Antibody Fv mutations against an mRNA interferase

The binder covered a patch of β-strands and neighboring loops on an mRNA interferase, where hydrophobic side chains lay among charged ones. Nothing here was made or assayed; structures and outcomes alike were computed.

Target: MQIRRGDIYYADLSPVVGSEQGGVRPVLVIQNDVGNRHSPTVICAAITSRMNKAKLPTHVEIDAKRYRIVKDSVVLLEQIRTIDKQRLKDYVCRVDKELMRKVDEALCVSLMLHT

Starting Fv: VH: EVQLVESGGGLVQPGGSLRLSCAASGFEFRLKNMNWVRQAPGKGLEWVGEIHIEPPDVTTHYAESVKGRFTISRDDSKNSLYLQMNSLKTEDTAVYYCARDSPRSPSASPSEISGNPWGQGTTVTVSS VL: DIVMTQTPLSLSVTPGQPASISCKSSQSDDLDLGNTYLNWVLQKPGQSPQRLIYEVSNRSSGVPDRFSGSGSGTDFTLKISRVEAEDVGVYYCMQSFRGLTFGQGTKLEIK

H: and L: mark the binder's heavy and light chains, each numbered sequentially, and unprefixed residues belong to the target. Each design was built on the best design so far, and its mutations carried forward only where stated.

1. L:Phe97→Trp changed a CDR-L3 residue that lay against Arg68 and hydrogen-bonded to it through the backbone. Under this mutation, predicted affinity held steady. Tryptophan kept both interactions and reached Tyr67, while H:Glu54 lost a hydrogen bond. Either aromatic ring apparently served here.

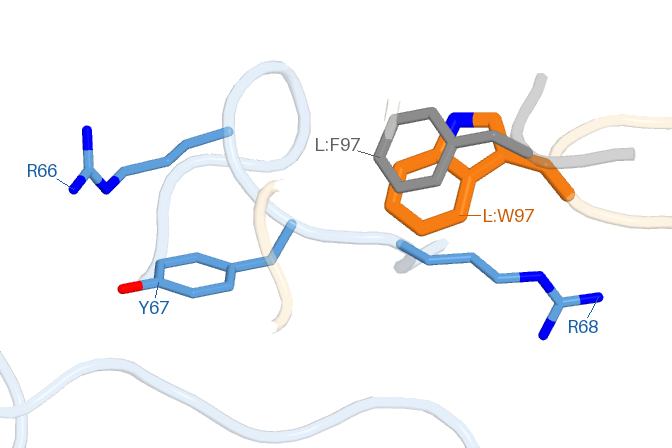
L:Phe97→Trp beside Arg66, Tyr67 and Arg68, with the old side chain gray, the new one orange and target residues blue. The close-ups each come from a single predicted structure, whose polar contacts are dashed; some don't hold up in repeat predictions, and the text doesn't count them.

2. H:Pro106→Leu replaced a CDR-H3 proline nestled against Met1, Ile3, Tyr9 and Leu88. Next to the best design so far, this variant was predicted to bind far worse. It gave no reliable pose, so any need for proline's compact, rigid ring remained an inference.

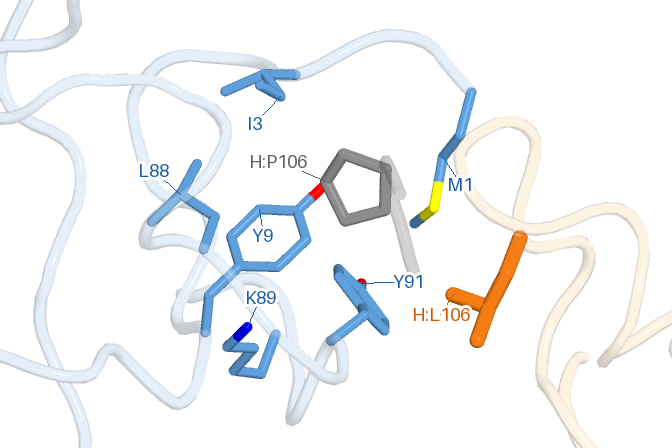
H:Pro106→Leu laid onto the earlier pose, near Met1, Ile3, Tyr9 and Leu88.

3. H:Pro103→Lys and L:Phe97→Asp altered residues resting on Asp90 and Arg68, respectively. With this pair, modelled affinity fell. The binder could not be placed with confidence. Both new charges looked complementary to their neighbors, but may not have made up for the lost ring packing.

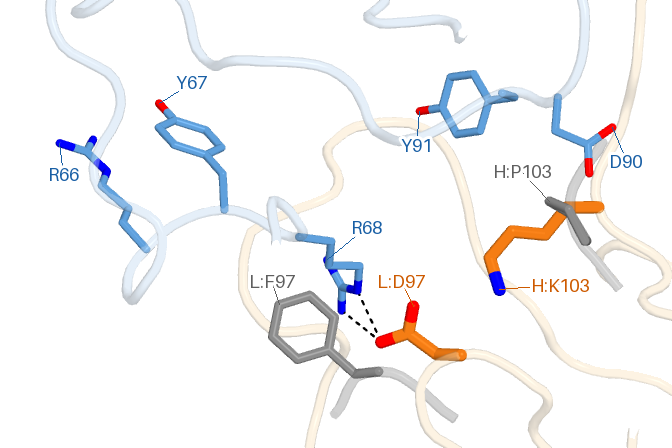
H:Pro103→Lys and L:Phe97→Asp, with Arg68, Asp90 and Tyr91.

4. H:Glu54→Trp swapped a CDR-H2 residue that touched Val70 and hydrogen-bonded to its backbone. Predicted affinity went up, and the mutation was kept. In a shifted pose, tryptophan contacted Ile8, Tyr10, Pro26, Ile69, Val70 and Val92 and hydrogen-bonded to Ser73, while H:Asp57 gained a bond to Ser49. A broad ring probably suited this hydrophobic patch better than a carboxylate, which is costly to bury.

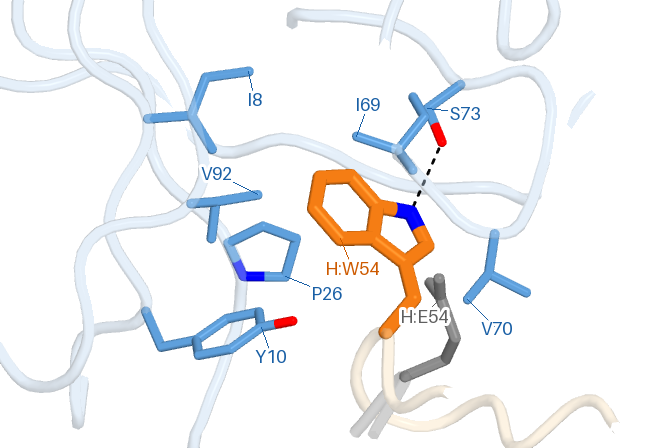
H:Glu54→Trp among Ile8, Tyr10, Pro26, Ile69, Val70, Ser73 and Val92.

5. L:Arg98→Phe replaced a CDR-L3 arginine that leaned on Lys65 and hydrogen-bonded to its backbone. The variant was expected to bind worse than the best design so far. Phenylalanine found no lasting target contact, and its side chain could not donate that hydrogen bond, which likely explained the decline.

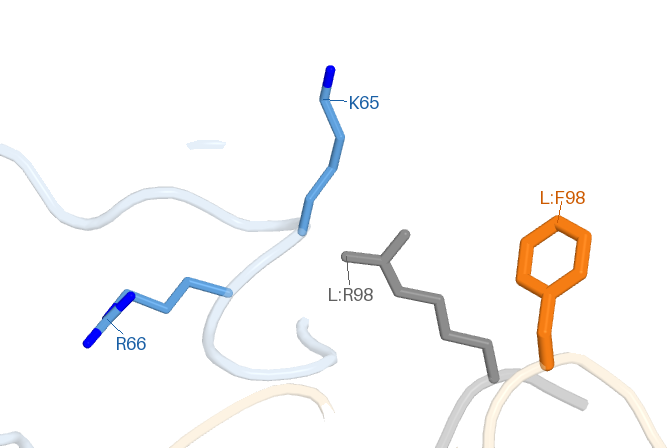
L:Arg98→Phe beside Lys65 and Arg66.

6. H:Pro56→Gln and L:Leu33→Asp changed a proline that grazed Arg25 and a leucine that brushed Arg94 and Asp96. With both, computed affinity fell sharply. No dependable pose emerged, and such faint original contacts did not explain the loss. Altered loop shapes were one possibility.

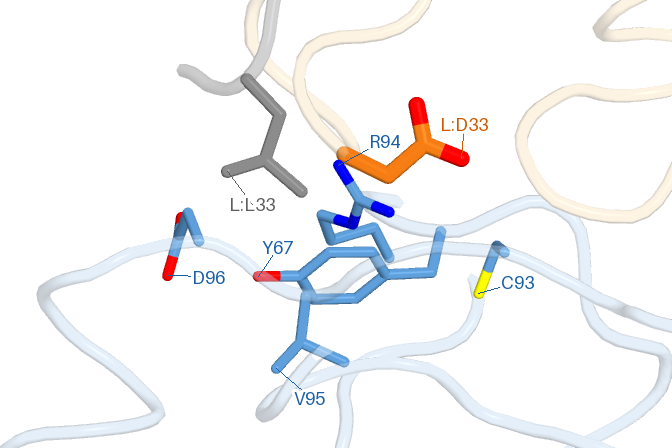
L:Leu33→Asp laid onto the earlier pose, near Tyr67, Arg94 and Asp96.

7. H:Pro55→Leu and L:Asp32→Gly replaced a proline lying on Tyr10 and Val24 and an aspartate that just reached Arg66. Under these mutations, predicted affinity went up, and both carried forward. Leucine retained the packing and added a backbone hydrogen bond to Tyr10, plausibly using the amide hydrogen that proline lacks. Glycine made no stable contact. Elsewhere, H:Glu28 gained a salt bridge to Lys89, and H:His52 met Arg68 and Ile69. Neither mutation could be credited alone.

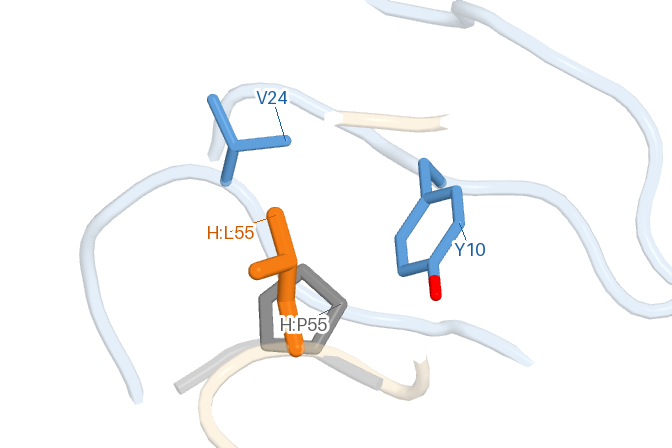
H:Pro55→Leu beside Tyr10 and Val24.

8. H:Glu28→Tyr and H:Trp54→Ile changed the CDR-H1 partner of Lys89, which also sat near Asp90, and the ring on the hydrophobic patch. Compared with the best design so far, predicted binding was far worse. The pose was uncertain. Losing the salt bridge, shrinking the hydrophobic side chain, or both could have been responsible.

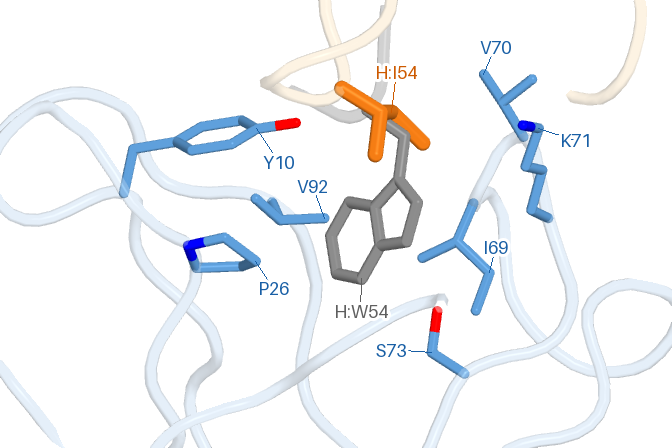
H:Trp54→Ile among Tyr10, Pro26, Ile69, Val70 and Val92.

9. H:Glu28→Asp shortened that same partner of Lys89, while H:Leu31→Lys replaced a leucine touching Tyr10, Lys89 and Asp90. With these, modelled affinity fell steeply. There was no trustworthy pose to inspect. The shorter acid may have missed Lys89, or the new lysine may have been repelled by it.

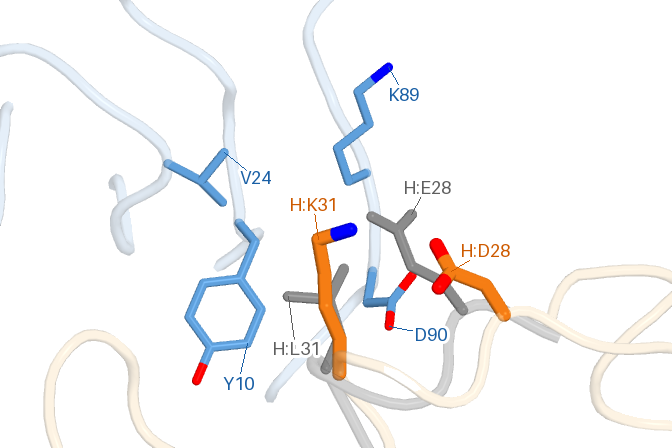
H:Glu28→Asp and H:Leu31→Lys, with Tyr10, Val24, Lys89 and Asp90.

10. H:Ser107→Thr altered a CDR-H3 serine that touched Tyr91 and hydrogen-bonded to Asp7 and the Gln2 backbone; L:Arg98→Leu replaced the arginine bonded to the Lys65 backbone. Predicted affinity went down. The pose moved, with threonine now touching Gln86 and bonding to the Leu88 backbone, and leucine resting on Arg68. These contacts apparently did not compensate for the original hydrogen bonds, although the two effects could not be separated.

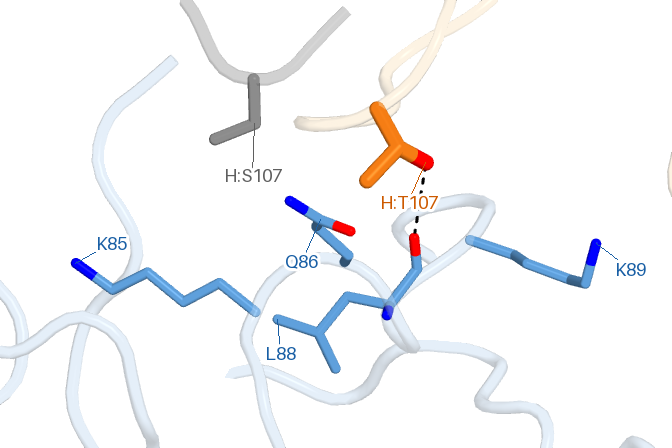
H:Ser107→Thr near Gln86 and Leu88, with the old binder laid onto the new pose.

11. H:Glu112→Asp shortened an acid close to the like-charged Asp90, and L:Leu31→Asp replaced a leucine lying against Arg66. This variant and the best design so far were predicted to bind about equally well. H:Asp112 had no persistent contact, and L:Asp31 only skimmed Arg66. H:Arg104 gained hydrogen bonds to the Tyr67 and Arg68 backbones while H:His52 lost its packing, so gains and losses may have cancelled.

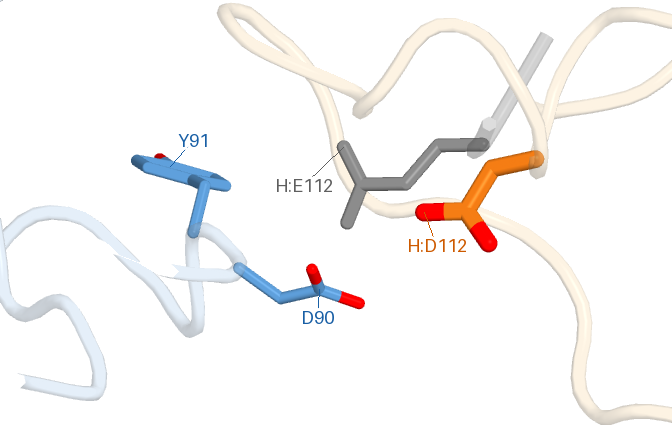
H:Glu112→Asp beside Asp90 and Tyr91.

12. H:Trp54→Val changed the ring on the hydrophobic patch, and H:Asp57→Gln replaced an acid that hydrogen-bonded to Ser49, touched Val70 and formed a salt bridge with Lys71. With the pair, computed affinity dropped a long way. The binding geometry was unresolved. Valine presumably covered less of the patch, and neutral glutamine could not supply the salt bridge.

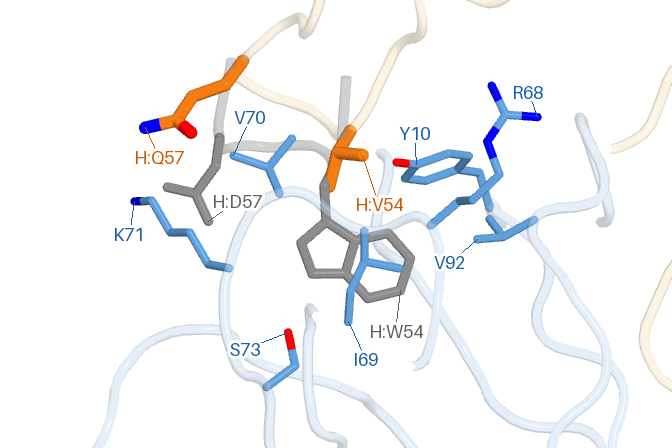
H:Trp54→Val and H:Asp57→Gln, with Ile69, Val70, Lys71 and Val92.

13. H:Trp54→Ile and H:Ser107→Trp replaced that same ring and the serine bonded to Gln2 and Asp7. Under these mutations, predicted affinity went far down. No convincing pose was found. Isoleucine may have underfilled one site while tryptophan crowded the other, but neither cause was isolated.

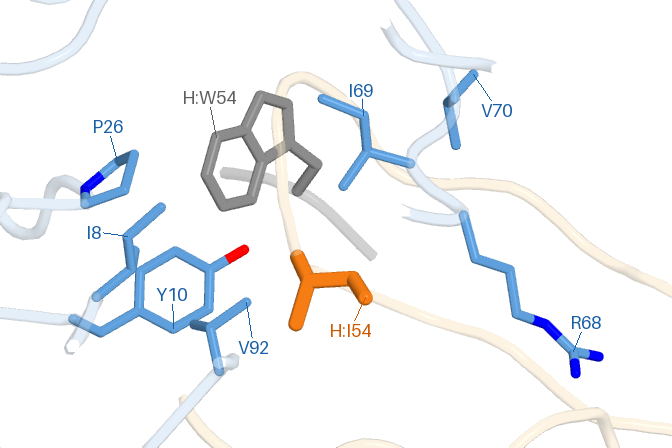
H:Trp54→Ile among Ile8, Tyr10, Pro26, Ile69, Val70 and Val92.

14. H:Trp54→Phe exchanged the ring that covered the patch and bonded to Ser73, and L:Asn35→Asp changed a CDR-L1 residue in glancing contact with Tyr91. The variant was predicted to bind better than the best design so far, and both mutations were kept. Phenylalanine still contacted Ile8, Pro26, Ile47, Ile69, Val70 and Val92, suggesting that the Ser73 bond was dispensable. L:Asp35 settled against Tyr91, hydrogen-bonding to it and to the Arg94 backbone. The gain could have come from either mutation or both.

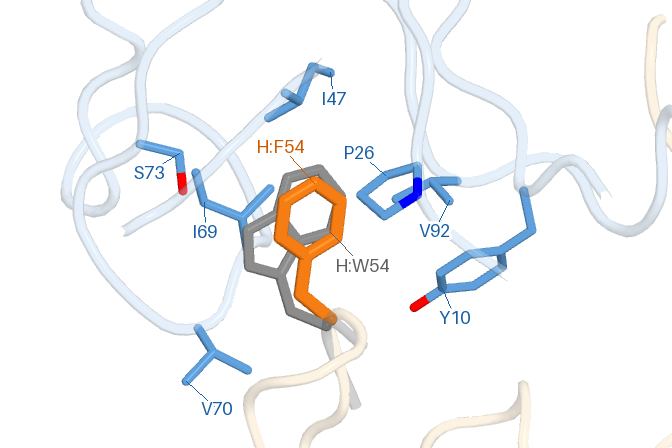
H:Trp54→Phe among Pro26, Ile47, Ile69, Val70, Ser73 and Val92.

Design 14 was the best overall, carrying H:Glu54→Phe, H:Pro55→Leu, L:Asp32→Gly and L:Asn35→Asp. It had a confidently modelled interface and was predicted to bind far better than the start.

Final Fv: VH: EVQLVESGGGLVQPGGSLRLSCAASGFEFRLKNMNWVRQAPGKGLEWVGEIHIFLPDVTTHYAESVKGRFTISRDDSKNSLYLQMNSLKTEDTAVYYCARDSPRSPSASPSEISGNPWGQGTTVTVSS VL: DIVMTQTPLSLSVTPGQPASISCKSSQSDDLGLGDTYLNWVLQKPGQSPQRLIYEVSNRSSGVPDRFSGSGSGTDFTLKISRVEAEDVGVYYCMQSFRGLTFGQGTKLEIK

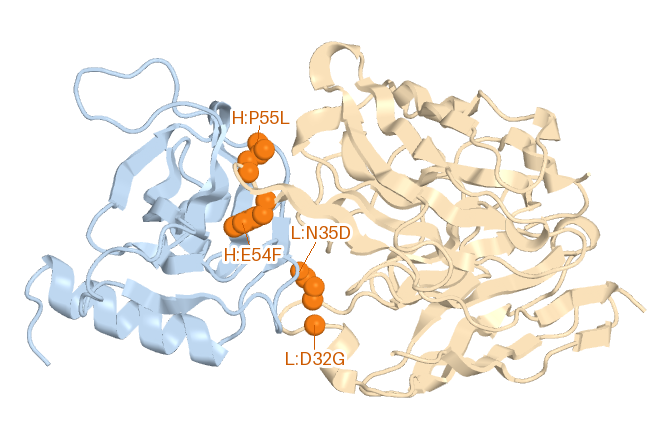
The final complex, with the target pale blue, the binder pale orange and side chains differing from the start as orange spheres.

For this target, the predictions favored an aromatic residue at H:54, over the patch around Ile8, Pro26, Ile69 and Val92. They also favored proline at H:106, arginine at L:98 to reach the Lys65 backbone, and either phenylalanine or tryptophan at L:97 against Arg68. Paired mutations gave less direct support to H:Leu31 and H:Leu55 on Tyr10, a small polar H:Ser107 near Asp7, and acids at H:28, H:57 and L:35 facing Lys89, Lys71 and Tyr91. H:Glu50 and H:Asp101 formed salt bridges with Arg68 but were never varied.

The predictions argued against leucine at H:106 and hydrophobic replacements at L:98. In combination with other mutations, they also disfavored isoleucine or valine at H:54, bulk at H:107, and new charges at H:31, H:103, L:33 or L:97, even with an opposite charge nearby.